Engineer: The target is a type II toxin-antitoxin system PemK/MazF family toxin: MFSDKRRGDIWWMVDTHRKPADTCLIRGDRPVIVVSSDSANQTGNTVTVVPMTSSPARLARGDGYCDNVLLLGYGEPSMALPRQVHGADRADLQQYLGHLTDADMRRLDAALQSALGL

The starting minibinder is: MELLEKIKKIAKKKGMSPAIVVAYLLMKAAQKKGDEKSFEVSDKLAKIIMKNPNDEEVFEKALKIFSEKTGMSEEELEETLKELEKMLQ

Analyst: All structures and binding effects here are predicted, not measured.

Engineer: Does the binder edit Ala46Gln tighten or loosen the modelled complex?

Analyst: It loosens it, so the starting design remains the reference, our best so far. Neither design settles reliably on the target, leaving this helix 3 effect unexplained.

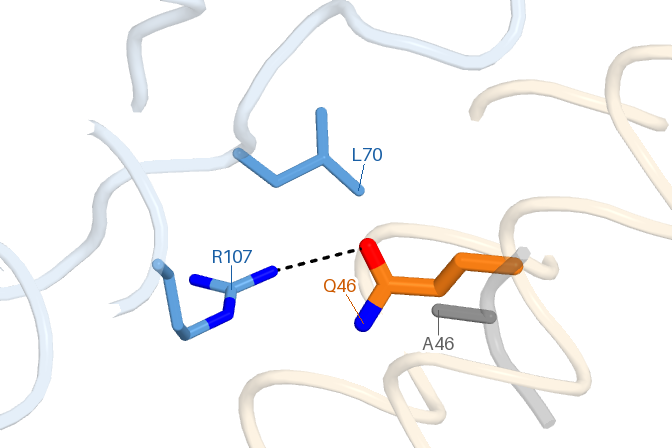
Ala46Gln, with the old side chain gray, the new one orange, and target Leu70 and Arg107 blue. Throughout, dashed lines are the polar contacts of just the one model drawn; only those that persist from model to model count as bonds in the text.

Engineer: With Tyr24Phe and Met50Gln, does the binder hold on as well?

Analyst: About as well, in the prediction, and the reference stays. These edits in helices 2 and 3 leave its placement uncertain.

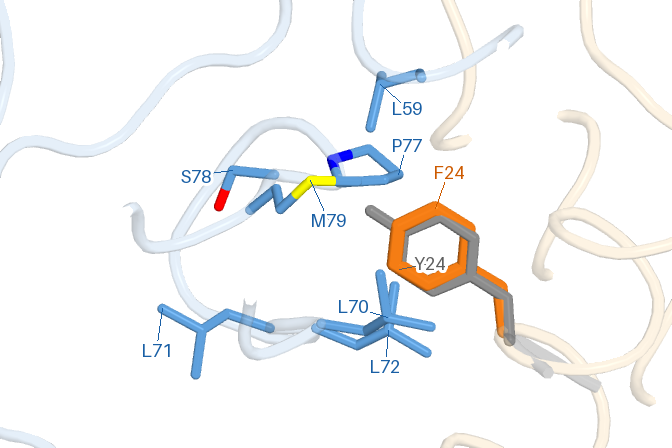
Tyr24Phe with target Leu59, Leu70, Leu72 and Pro77.

Engineer: Is Ser17Thr favourable for binding?

Analyst: It is predicted to be roughly neutral and is not kept. An extra methyl group in this loop still yields no clear binding arrangement.

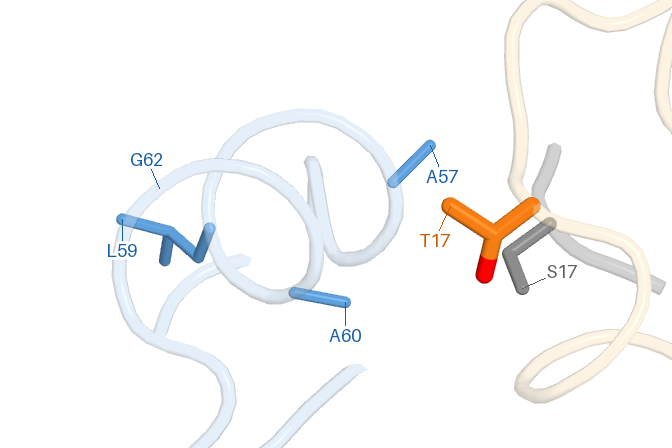
Ser17Thr with target Ala57, Leu59, Ala60 and Gly62.

Engineer: Would Tyr24Phe with Asn54Asp be preferred over the reference?

Analyst: Yes, it is predicted to bind better and becomes the reference. The binder now has a defined position, with its Phe24 against target Leu70, Leu72 and Pro77, while its loop residue Asp54 makes no lasting contact. Losing the hydroxyl plausibly suits that nonpolar patch, but Tyr24Phe brings no gain alongside Met50Gln, so neither edit earns sole credit.

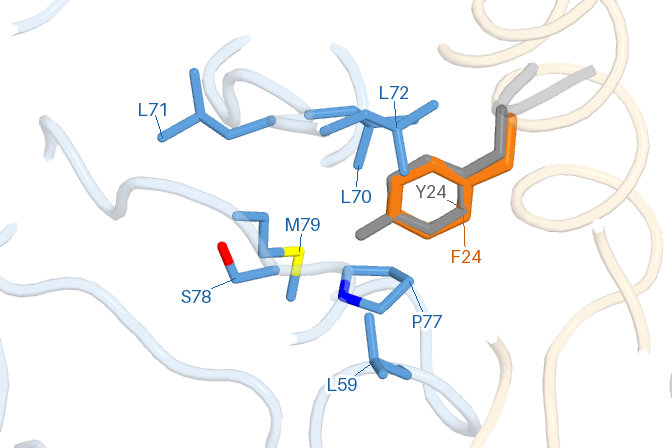
Tyr24Phe with target Leu59, Leu70, Leu72 and Pro77.

Engineer: How does Phe24Leu affect the bound state?

Analyst: The modelled state is destabilised, so Phe24 stays. Without the ring against target Leu70, Leu72 and Pro77, placement becomes uncertain. Leucine is also hydrophobic, which suggests that size and shape matter too.

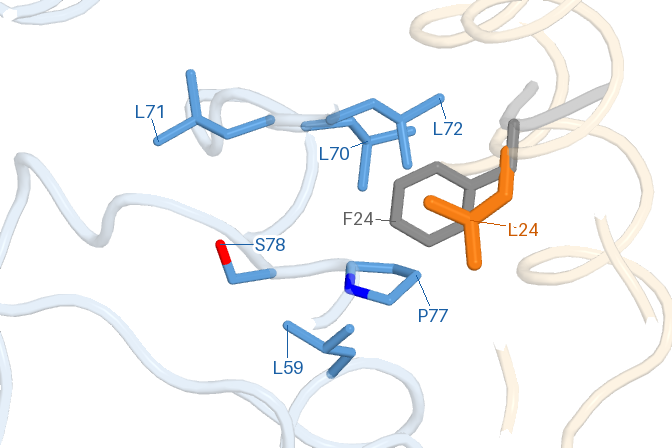
Phe24Leu with target Leu70, Leu72 and Pro77.

Engineer: Does Met16Gly tighten or loosen the complex?

Analyst: It greatly loosens the predicted complex and is dropped. The binder's loop residue Met16 rests on target Leu59, whereas the variant has no dependable position. Glycine removes that side chain and may make the loop too flexible.

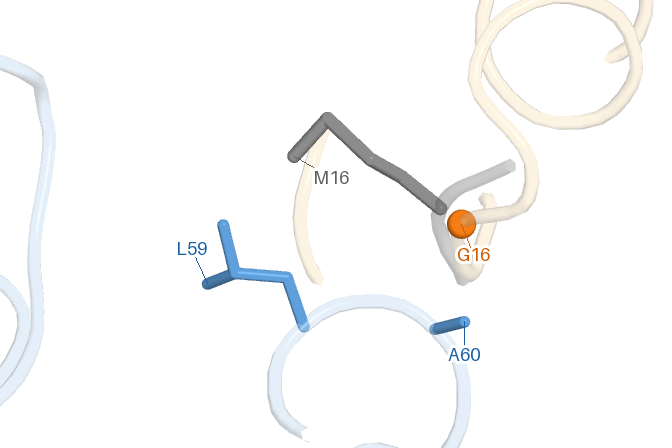
Met16Gly laid onto the earlier design's pose, with target Leu59 and Ala60.

Engineer: Does the binder keep its grip with Met16Glu and Ala23Asp?

Analyst: No, its predicted hold is far weaker, and the reference stands. Binder Met16 meets target Leu59, and Ala23 in binder helix 2 grazes target Leu70. With both edits, no clear arrangement survives. Burying negative charges against leucines is probably costly, though the two effects cannot be separated.

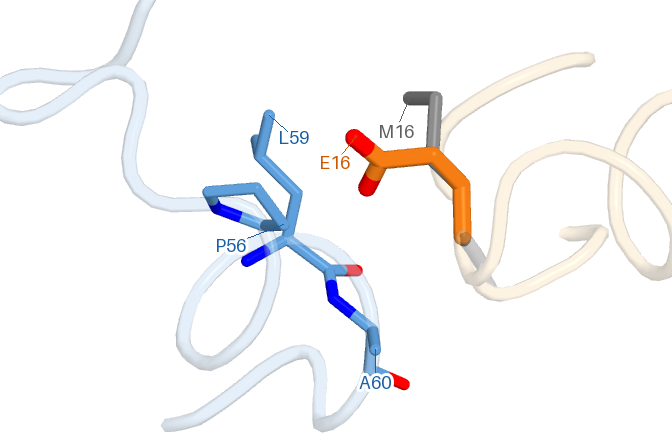
Met16Glu laid onto the earlier design's pose, with target Pro56, Leu59 and Ala60.

Engineer: Is Ile20Arg a favourable edit?

Analyst: No, it is predicted to be strongly unfavourable, so Ile20 stays. This helix 2 residue nestles against target Leu59 and Tyr65, and arginine leaves the binder's position unresolved. A long, charged side chain probably fits that hydrophobic surface poorly.

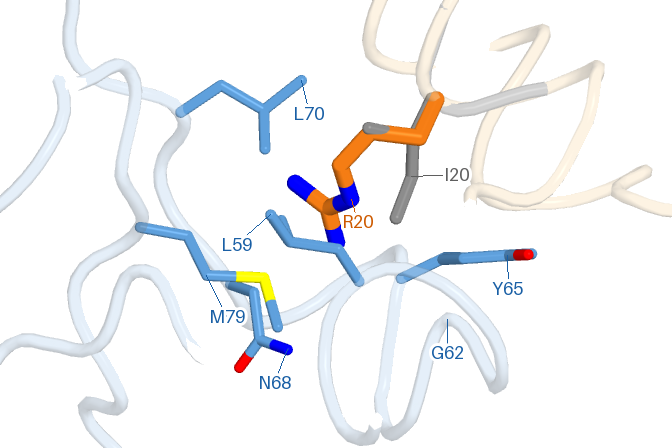
Ile20Arg laid onto the earlier design's pose, with target Leu59, Tyr65 and Leu70.

Engineer: Would Met27Ile with Lys28Gln be preferred?

Analyst: No, the reference is expected to bind better and stays. In binder helix 2, Met27 lies along target Leu70, Leu71 and Leu72, while Lys28 brushes that last leucine. The variant cannot be placed reliably. Isoleucine's branch near the backbone may fit badly, but either edit could be responsible.

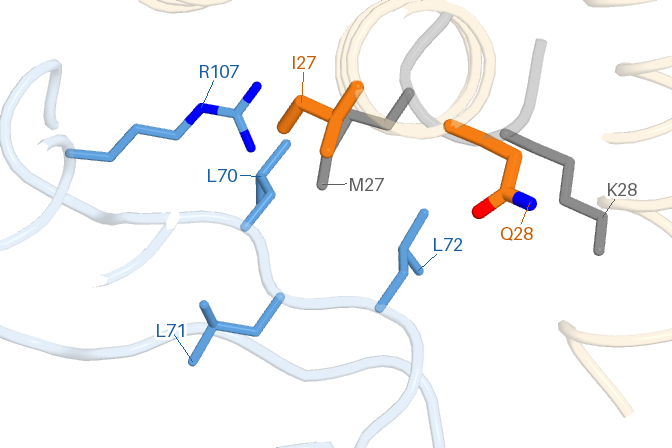
Met27Ile and Lys28Gln with target Leu70, Leu71, Leu72 and Arg107.

Engineer: What does Lys51Ser do to the bound state?

Analyst: It stabilises it in the model and joins the reference. Both side chains at this helix 3 position only skim target Cys66, which explains little. Binder Phe24 gains contact with target Ser78, so the benefit may be indirect.

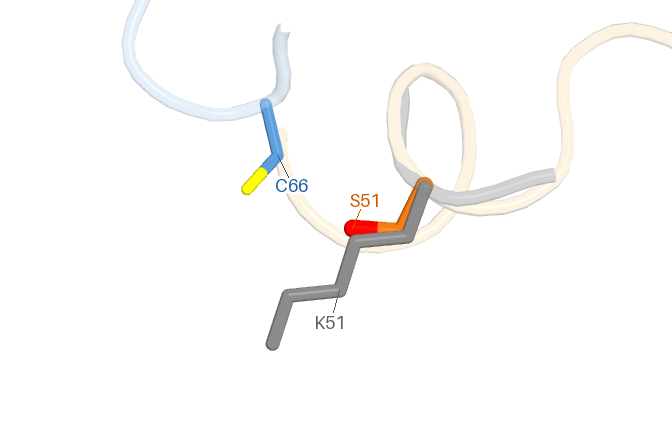
Lys51Ser with target Cys66.

Engineer: On this reference, does Ala46Gln tighten or loosen the complex?

Analyst: It loosens the computed complex and is set aside. Alanine makes no consistent contact, while glutamine just reaches target Leu70. Binder Met27 gains packing with target Leu71, but binder Met50 loses target Leu70, suggesting that the larger side chain disturbs its neighbours.

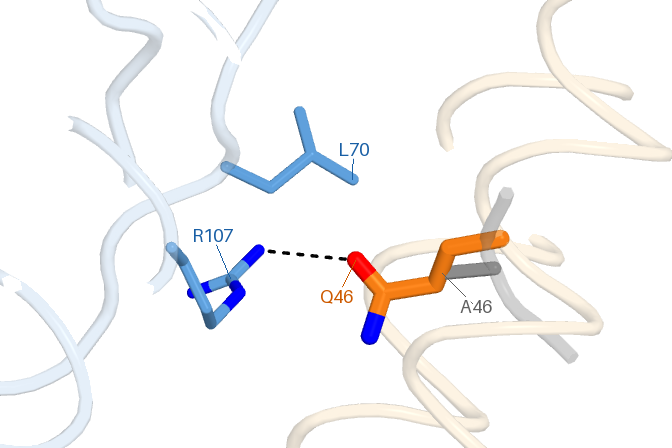
Ala46Gln with target Leu70 and Arg107.

Engineer: With Ser17Thr and Phe39Leu, does the binder hold on as well?

Analyst: Even better, the prediction says, and both edits carry forward. Binder Ser17 only brushes target Leu59, Ala60 and Gly62, whereas threonine sits against that alanine. Binder position 39, in helix 3, has no persistent contact before or after. Threonine's packing may help, but Ser17Thr alone is neutral in the starting design, so the credit remains unassigned.

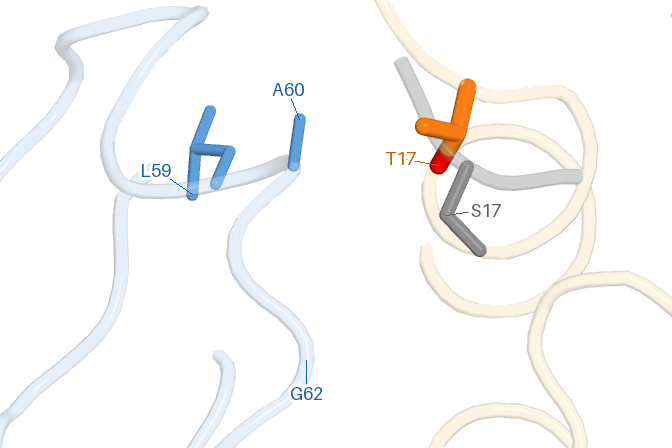
Ser17Thr with target Leu59, Ala60 and Gly62.

Engineer: Does Lys14Met favour binding?

Analyst: No, predicted binding is much worse, so Lys14 stays in helix 1. Either side chain only grazes target Pro56. Meanwhile, target Tyr65 gains packing from binder Ile20 and loses it from binder Pro53. These shifts do not explain so large a loss.

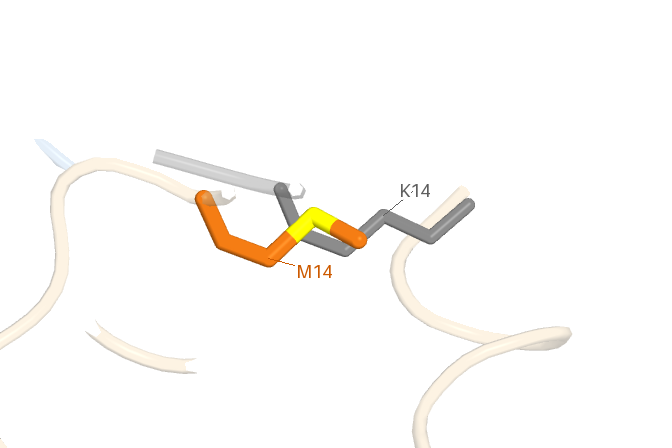
Lys14Met, with no target residue close enough to be drawn.

Engineer: Would Gln31Val with Pro53Glu be preferred over the reference?

Analyst: No, the reference binds better in the model and is retained. Gln31 in binder helix 2 forms a hydrogen bond to the backbone of target Leu72, which valine's side chain cannot do. The binder's loop residue Pro53 leans on target Tyr65, while glutamate only skims target Ala60, Arg61, Gly62 and Tyr65. Binder Lys28 gains packing with target Leu72, but binder Met27 loses target Leu70. Either edit could account for the decline.

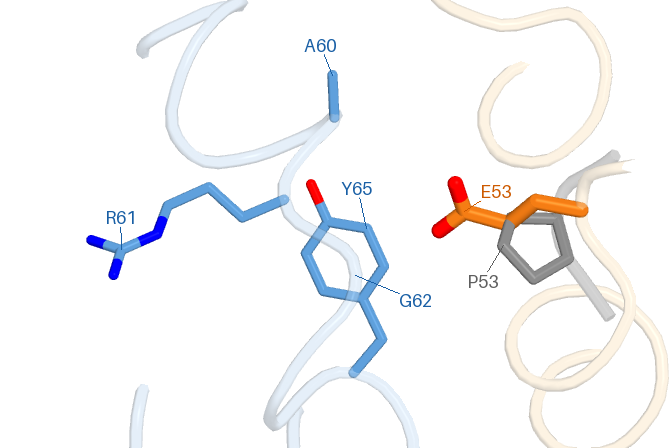
Pro53Glu with target Ala60, Arg61, Gly62 and Tyr65.

Engineer: How would you characterise the impact of Met27Leu?

Analyst: The predicted bound state is stabilised, making this the reference. Methionine here contacts target Leu70 and Leu72, and leucine adds target Leu71. Binder Lys28 and Met87 also gain target Leu72, although binder Met87 leaves target Pro77 and binder Pro53 leaves target Tyr65. Leucine branches farther from the backbone than isoleucine and may fit this strand better, though the isoleucine trial includes another edit.

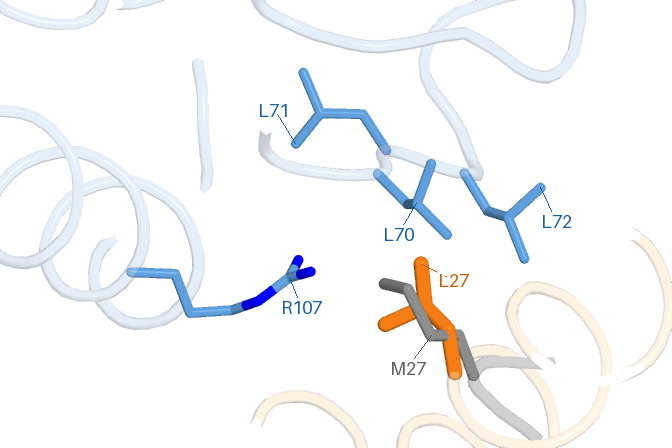
Met27Leu with target Leu70, Leu71, Leu72 and Arg107.

Engineer: Does Met50Ile tighten or loosen the complex?

Analyst: Neither; modelled binding is about the same, so Met50 stays. This helix 3 position trades packing against target Tyr65 for a light touch on target Gly62. Binder Leu39 gains contact with target Arg107, perhaps compensating.

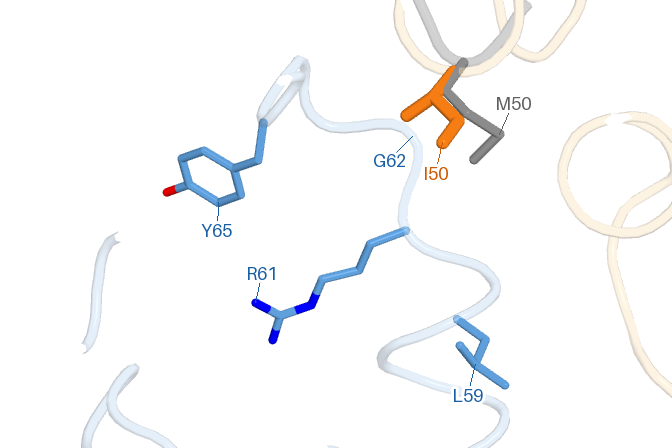
Met50Ile with target Leu59, Arg61, Gly62 and Tyr65.

Engineer: Does the Phe24Arg variant hold on as well as before?

Analyst: No, it is predicted to hold far less well and is discarded. Binder Phe24 spans target Leu59, Leu70, Leu72 and Pro77, while arginine leaves no reliable placement. Together with Phe24Leu, this suggests that the patch prefers a broad, nonpolar ring.

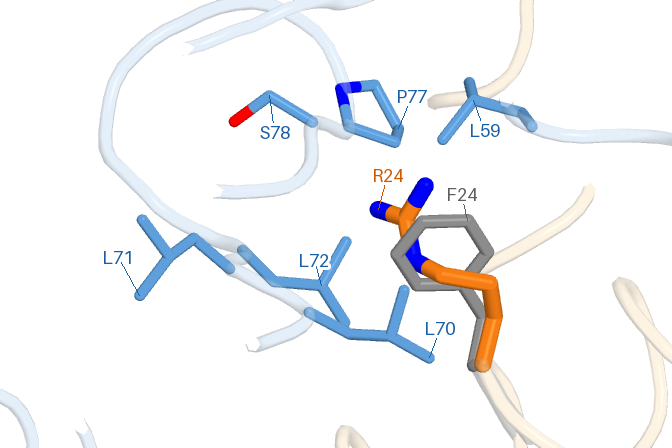
Phe24Arg laid onto the earlier design's pose, with target Leu59, Leu70, Leu72 and Pro77.

Engineer: Which design is best overall?

Analyst: The one carrying Ser17Thr, Tyr24Phe, Met27Leu, Phe39Leu, Lys51Ser and Asn54Asp. It has a confidently modelled interface and is predicted to bind far better than the start.

Its sequence is: MELLEKIKKIAKKKGMTPAIVVAFLLLKAAQKKGDEKSLEVSDKLAKIIMSNPDDEEVFEKALKIFSEKTGMSEEELEETLKELEKMLQ

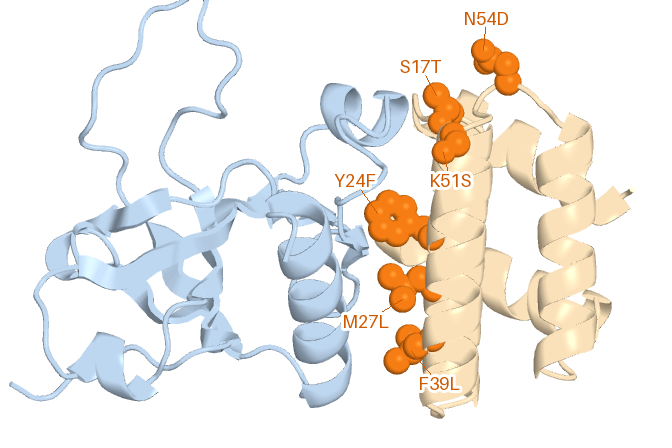
The final complex, with the target pale blue, the binder pale orange, and side chains that differ from the start as orange spheres.

Engineer: What does this target want from a binder?

Analyst: The predictions favour a hydrophobic face on binder helix 2, with isoleucine at 20, phenylalanine at 24 and leucine at 27. Together these cover target Leu59, Leu70, Leu71, Leu72 and Pro77. Around them, binder Lys28 and Met87 meet target Leu72, binder Met50 meets target Tyr65, and binder Leu88 meets target Pro77.

Polar contacts border this core. Binder Thr17 and Gln31 form hydrogen bonds to the target backbone at Ala60 and Leu72, respectively. Binder Glu36 and Asp43 form salt bridges with target Arg106 and Arg107, although no trial tests those pairs.

The predictions also favour keeping the binder's Lys14, Met16 and small Ala46, and choosing serine over lysine at 51. Above all, they argue against putting charges on the hydrophobic face or shrinking the side chains at binder positions 16 and 24.